Design review of a nanobody against a DUF1653 domain-containing protein

The target, a DUF1653 domain-containing protein from a Candidatus Saccharibacteria bacterium, had this sequence: MNENPSYVECRERLFRAGRAVPVGSVWRHYKGSLYLIEGINLDSTAFEPRIGYRPTEQRGVSFSRLMSEWFEVIPLESGRSVPRYIPADKPYSS

The starting binder was a 114-residue nanobody: QVQLQESGGGLVQAGGSLRLSCAASGSISSDNRMGWYRQAPGKQREFVAISYRGSTSYAGSVKGRFTISRDNAKNTVYLQMNSLEPEDTAVYYCNVNLGRDTYWGQGTQVTVSA

Modelled complex:
Amino acid sequence: MNENPSYVECRERLFRAGRAVPVGSVWRHYKGSLYLIEGINLDSTAFEPRIGYRPTEQRGVSFSRLMSEWFEVIPLESGRSVPRYIPADKPYSS
Amino acid sequence: QVQLQESGGGLVQAGGSLRLSCAASGSISSDNRMGWYRQAPGKQREFVAISYRGSTSYAGSVKGRFTISRDNAKNTVYLQMNSLEPEDTAVYYCNVNLGRDTYWGQGTQVTVSA
């Protein structure tokens, strides 16, 4: 019961996450696909930010991923490691 | 092209504290994701903490006990580890991402005795 973060701390976590992964920004998955950031929420069990996103080319589909998983480094078969997502350098255009 | 040097590991009793440091060669900014991973004997390397653009994130098992911080002027990331438990025993690795490239340090051993 006393282990849940305060409302002030929840807001701070959301503000910091939004600065790192801005809503409306586009990110590239390591396999090449582009994703639009639609929103950030706190996971109601862990109180960790979750990144809400969709493929840039697919409206009507929405996914979420914990912020720790969003930033995860992926080992490739080659032995190299790469970030799962990196920021794309331009906004999505249709 | 980026080399990472961890330091600050050692042997500590349960309930104790350690502070790890990871110095990077070359110029690193807040736009370069830096983090800590750990690997215990017989286990896969696991995420511990990350710092990126002023945001931090932690593995659930260390949240509230560990704090990541950065000194960009020194190209260094730190991990303050408090209330250490025997289960925190592992080799701790720092990493940094420069674009699509990930660079790892050689690791520093942390051993927590009961």

The site spanned target helices carrying Arg16, Ala20 and Phe71, and strands carrying Trp27, Val73, Ser81 and Pro83. The binder's Arg33, Ile50 and Tyr52 gathered around target Phe71, while CDR2 met the Arg16 helix and CDR3 lay against the strands. Numbering is sequential along each chain and follows no antibody scheme. All structures and changes in binding were computed, and none was measured.

The first mutant carried lysine in place of Arg33, a substitution that greatly reduced predicted affinity. In the parent, this CDR1 arginine rested on target Phe71 and hydrogen-bonded to the backbone of target Phe71 and Tyr85. The mutant could not be placed reliably. Since lysine kept the charge, the shape and hydrogen bonding of arginine's flat guanidinium group probably mattered.

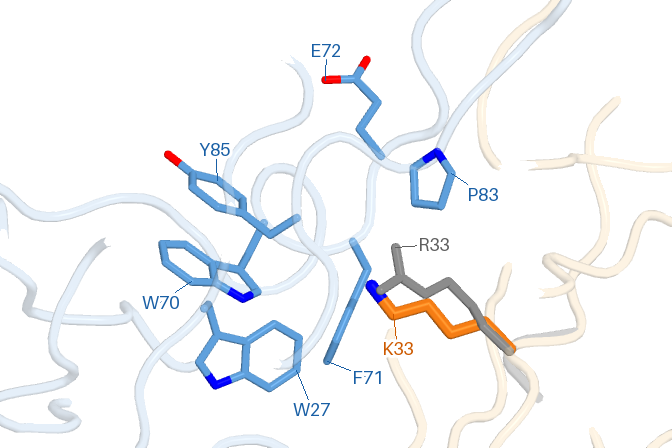
Lysine (orange) in place of Arg33 (gray), overlaid on the parent's pose, with target residues including Phe71 and Tyr85 in blue. Dashes in these pictures mark polar contacts in a single prediction; the discussion ignores those that don't recur across predictions.

The mutant with asparagine in place of Arg53, glycine in place of Ser55 and isoleucine in place of Thr102 was modelled as a much weaker binder. The original residues had touched target Ala20, Arg16 and Ser81, respectively, with hydrogen bonds to the Ala20 and Ser81 backbone. No dependable complex emerged, and the loss could not be assigned to any one mutation.

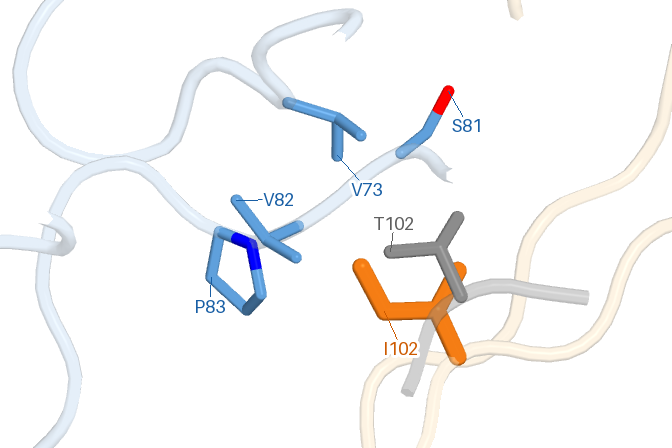
Isoleucine in place of Thr102, with target Val73, Ser81, Val82 and Pro83.

Once phenylalanine was introduced in place of Ser57, the predicted interaction strengthened. The serine had hydrogen-bonded to target Glu48, whereas the ring lay against target Arg16, Ala17, Ala20 and Met67. Covering this largely nonpolar patch plausibly outweighed the lost bond.

The binder also shifted. Its Tyr37 moved its hydrogen bond from the backbone of target Val73 to that of Phe71 and met target Glu72, while its Arg45 reached target Val73. Binder Arg33 and Thr102 lost their bonds to target Tyr85 and Ser81, respectively. This mutant became the parent.

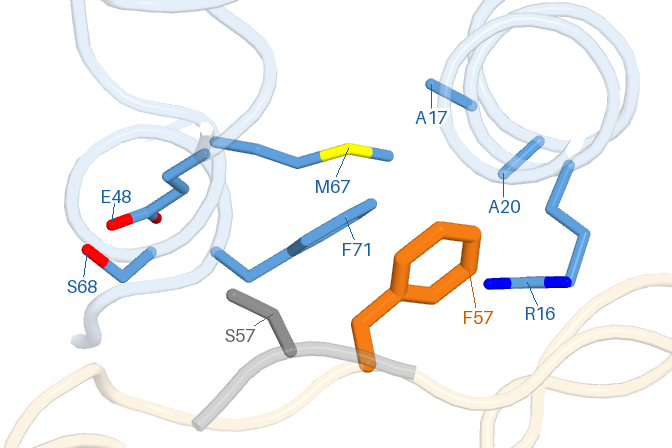
Phenylalanine in place of Ser57, with target Arg16, Ala17, Ala20, Glu48 and Met67.

Aspartate in place of Ser30, alanine in place of Ser55 and asparagine in place of Thr102 together sharply lowered predicted affinity. Binder position 30 still made no lasting contact, position 55 exchanged target Arg16 for Arg19, and Asn102 bonded to the backbone of target Ser81. The binder moved, bringing its Tyr52 from target Phe71 to Pro87, breaking the bond from its Arg33 to target Phe71 and parting its Tyr37 from target Glu72. A looser hold around target Phe71 may explain the loss.

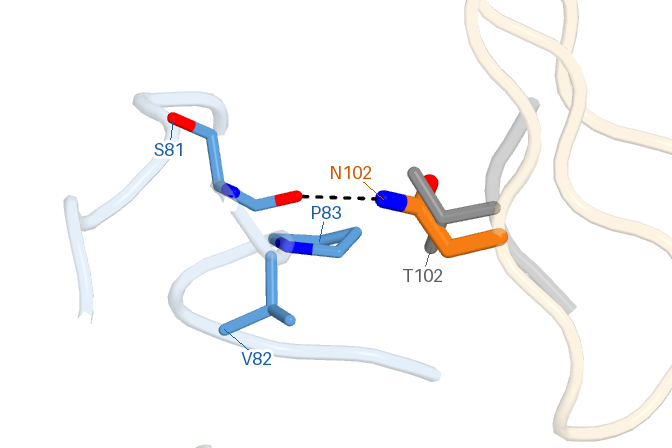
Asparagine in place of Thr102, with target Ser81, Val82 and Pro83.

A mutant combining asparagine in place of Arg33, isoleucine in place of Ala59 and asparagine in place of Thr102 appeared far weaker in the model. In the parent, Arg33 engaged target Phe71, Thr102 lay on target Pro83, and Ala59 had no stable partner. The mutant's placement was uncertain. Losing the arginine was a plausible cause, given the lysine result, but was not isolated here.

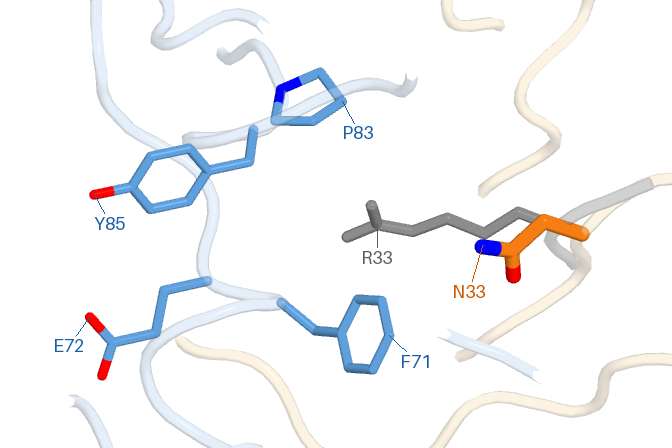
Asparagine in place of Arg33, overlaid on the parent's pose beside target Phe71, Glu72, Pro83 and Tyr85.

With histidine in place of both Arg33 and Tyr52, and proline in place of Thr102, the computed interaction weakened severely. Binder Tyr52 had fitted against target Ala20, Trp27 and Phe71, the last shared with binder Arg33. Smaller histidines might cover that surface poorly, and proline might distort CDR3, but there was no trustworthy structure to check either idea.

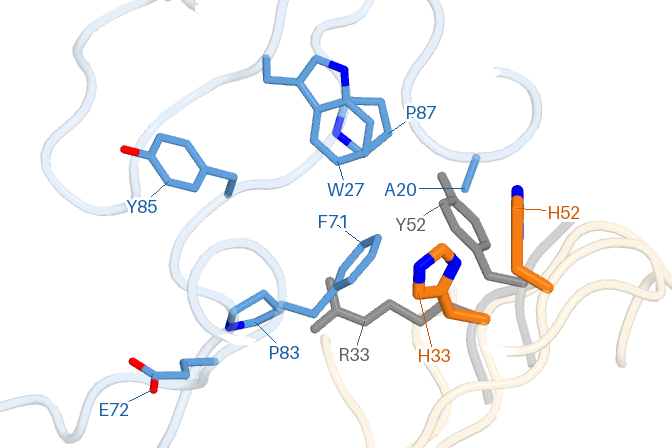
Histidines in place of Arg33 and Tyr52, overlaid on the parent's pose near target Ala20, Trp27 and Phe71.

Glutamine in place of Arg53, tyrosine in place of Phe57 and aspartate in place of Gly99 greatly reduced expected affinity. Binder Arg53 had bonded to target Ala20, and Gly99 had only grazed target Ile86. Tyrosine's hydroxyl may have suited the nonpolar patch at binder position 57 poorly, although the combined mutations and an unresolved binding mode left the cause open.

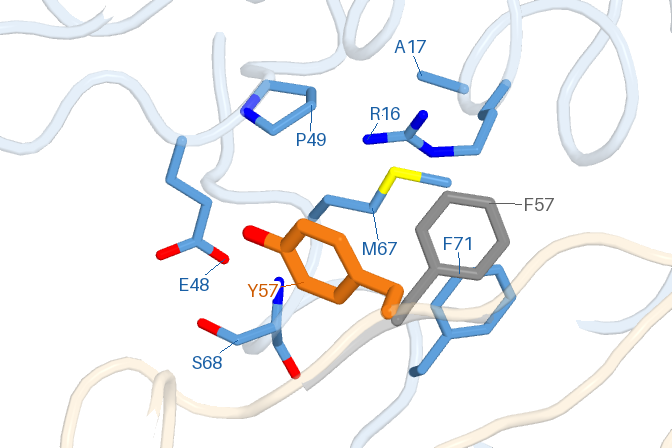
Tyrosine in place of Phe57, overlaid on the parent's pose among target Arg16, Ala17, Glu48 and Met67.

The mutant with aspartate in place of Ser30, alanine in place of Ser55 and phenylalanine in place of Asn97 was predicted to bind much more weakly. In the parent, Ser30 had no regular partner, Ser55 touched target Arg16, and Asn97 brushed target Pro83. The ring may have been too large for that gap, but the model gave no convincing complex to show it.

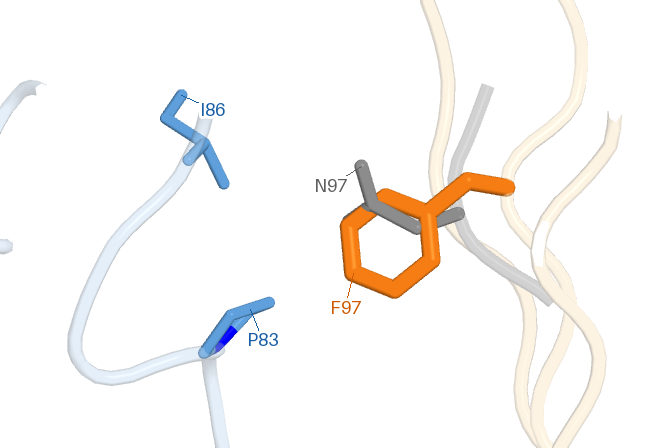
Phenylalanine in place of Asn97, overlaid on the parent's pose next to target Pro83 and Ile86.

When asparagine alone was put in place of Thr102, the predicted interaction weakened greatly. The threonine had rested against target Pro83, and the mutant had no well-defined position on the target. This mutation was therefore enough to damage this parent, and may have contributed to the earlier losses that included it.

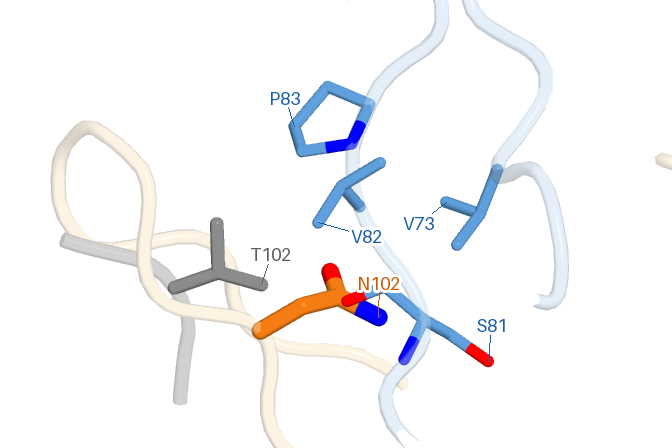
Asparagine in place of Thr102, with target Val73, Ser81, Val82 and Pro83.

Glutamine in place of Phe57 cut predicted affinity steeply. The ring's contacts with target Arg16, Ala17, Ala20 and Met67 gave way to an uncertain arrangement. A flexible polar amide was presumably a poor substitute for a broad hydrophobic face.

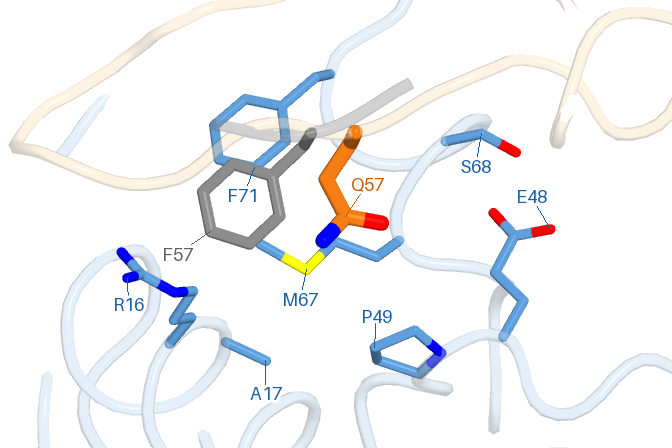
Glutamine in place of Phe57, with target Arg16, Ala17, Met67 and Phe71.

The mutant with alanine in place of Ser55, valine in place of Asn97 and asparagine in place of Thr102 was modelled as a far stronger binder. Binder Val97 settled against target Pro83, which Asn97 had only skimmed. Asn102 kept its position's contact with that proline and added a hydrogen bond to the backbone of target Ser81, while Ala55 retained only slight contact with target Arg16.

A compact hydrophobic side chain against the proline ring was an attractive explanation, since the other mutations had previously appeared only in mutants predicted to be weaker. Valine was never tried alone, however, so the gain belonged to the combination. All three mutations passed into the new parent, alongside Phe57.

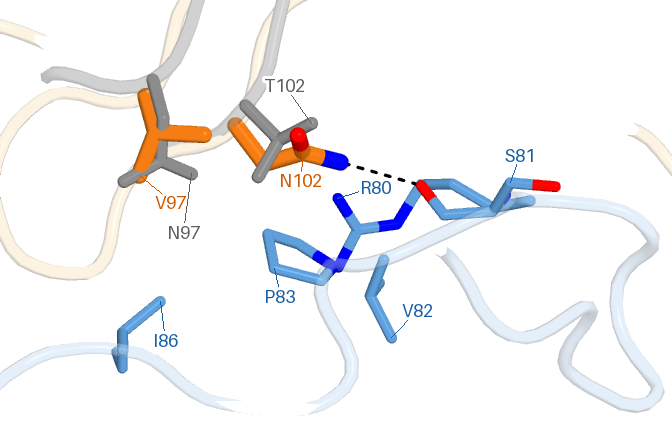
Valine in place of Asn97 and asparagine in place of Thr102, with target Arg80, Ser81, Pro83 and Ile86.

Once glutamate was introduced in place of Ala55, the computed interaction grew stronger. Where alanine had scarcely reached target Arg16, glutamate lay along target Arg16 and Arg19 and formed salt bridges with both. These arginines sit about a helical turn apart, and an acidic side chain apparently complemented their shared positive face. This mutant became the parent.

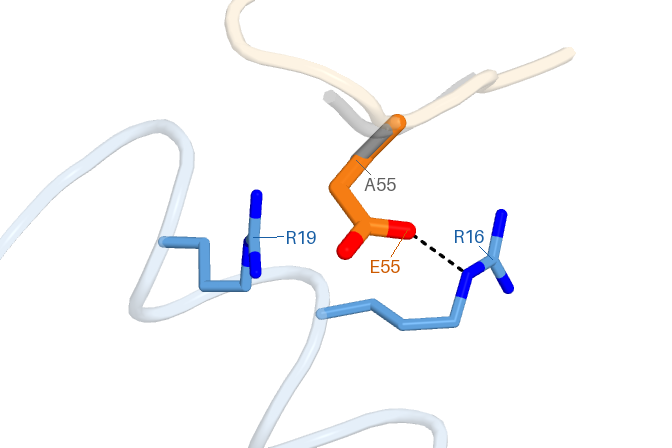
Glutamate in place of Ala55, with target Arg16 and Arg19.

Alanine in place of Thr56 was roughly neutral for predicted affinity. The threonine had hydrogen-bonded to target Arg16 through both backbone and side chain, and alanine kept no persistent contact. Those bonds seemingly added little, perhaps because binder Glu55 already engaged the same arginine. The parent kept Thr56.

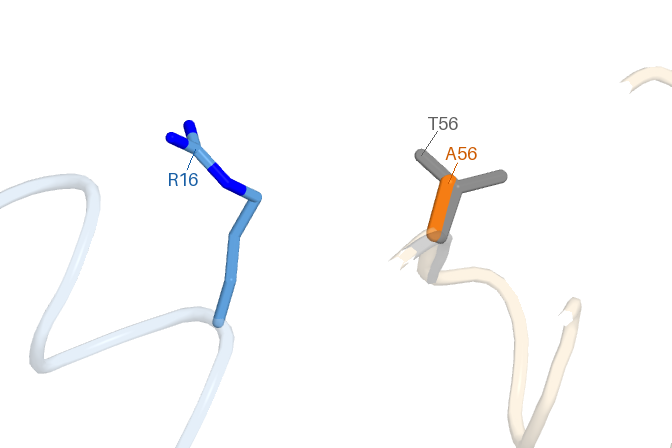
Alanine in place of Thr56, with target Arg16.

The mutant with aspartate in place of Glu55 seemed no different as a binder in the model. The shorter acid still touched target Arg16 but formed a salt bridge only with target Arg19. Negative charge near these arginines appeared to matter more than exact reach. Glu55 was retained.

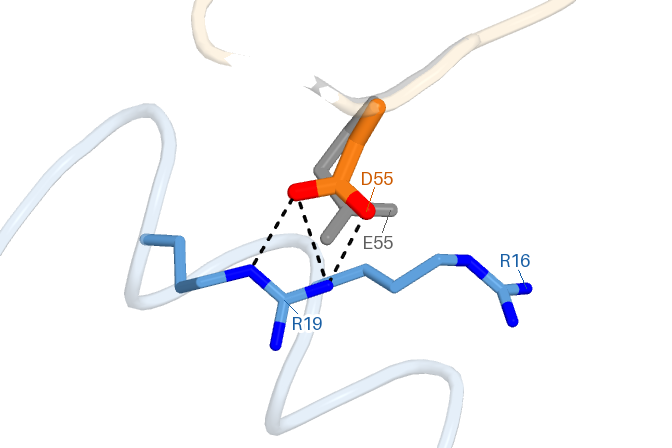
Aspartate in place of Glu55, with target Arg16 and Arg19.

With leucine in place of Phe57, the predicted interaction became much weaker. Leucine still met target Arg16 and Met67 and also reached Phe71, but it lost target Ala17 and Ala20. Hydrophobicity alone seemed insufficient, and the breadth of the aromatic ring was probably needed to cover these small helix residues.

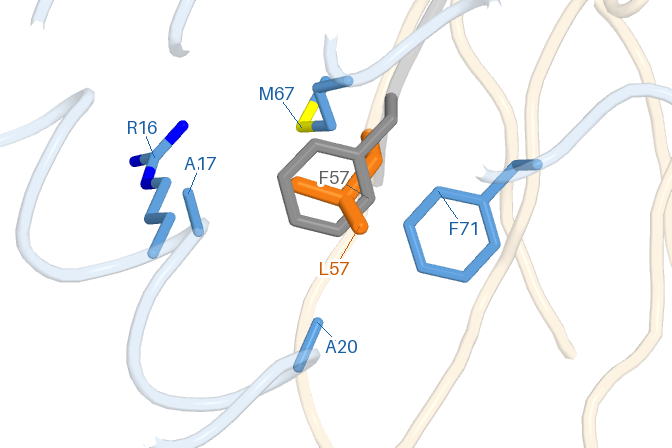
Leucine in place of Phe57, with target Arg16, Ala17, Ala20, Met67 and Phe71.

Glutamate in place of Leu98 left predicted affinity about the same. Neither residue made lasting contact with the target. Elsewhere, the bond from binder Asn102 to the backbone of target Ser81, which came and went between models, was regained, while that from binder Arg33 to target Phe71 was lost. The mutation was not carried forward.

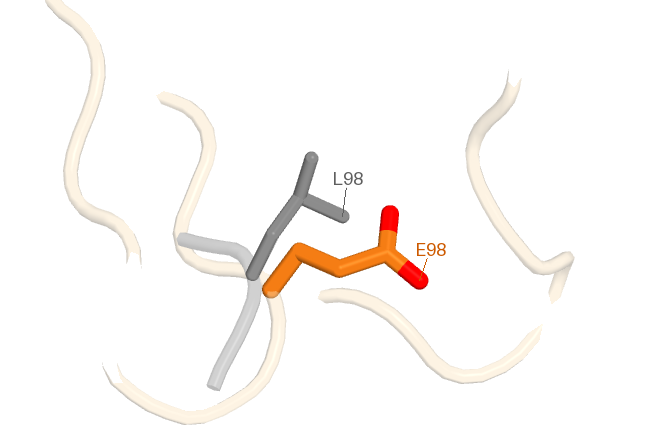
Glutamate in place of Leu98, with no target residue near enough to be drawn.

The best design overall had glutamate in place of Ser55, phenylalanine in place of Ser57, valine in place of Asn97 and asparagine in place of Thr102. Its interface was modelled with confidence, and it was predicted to bind far better than the starting nanobody.

Its sequence was: QVQLQESGGGLVQAGGSLRLSCAASGSISSDNRMGWYRQAPGKQREFVAISYRGETFYAGSVKGRFTISRDNAKNTVYLQMNSLEPEDTAVYYCNVVLGRDNYWGQGTQVTVSA

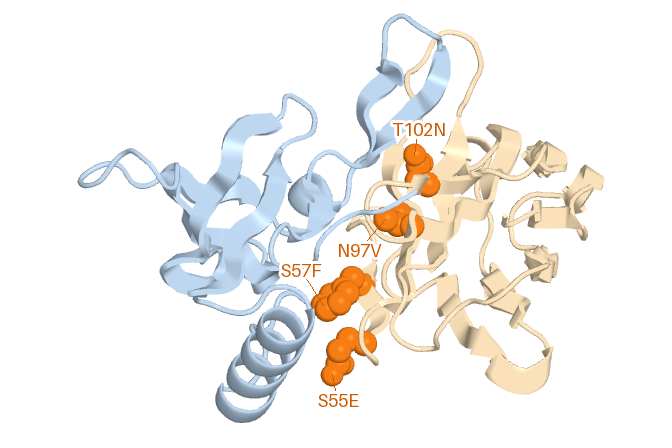
The final complex, with the target pale blue, the binder pale orange and the side chains that differ from the start as orange spheres.

Against the target's helices, the predictions favored phenylalanine at binder position 57, covering target Arg16, Ala17, Ala20 and Met67, and either acid at position 55, facing target Arg16 and Arg19. They favored keeping binder Arg33 on target Phe71, which was also surrounded by binder Tyr37, Phe47, Ile50 and Tyr52. At target Pro83, they favored compact, nonpolar Val97 together with hydrogen-bonding Asn102 in the binder, a pairing that arrived alongside a change at position 55. Binder positions 56 and 98 tolerated the replacements tried. The binder changes to avoid, on these predictions, were lysine at 33, leucine or glutamine at 57, and asparagine at 102 without its accompanying mutations. Other replacements of Arg33, changes to Tyr52 or Arg53, tyrosine at 57 and a bulky ring at 97 were also suspect, though each was seen only in combination.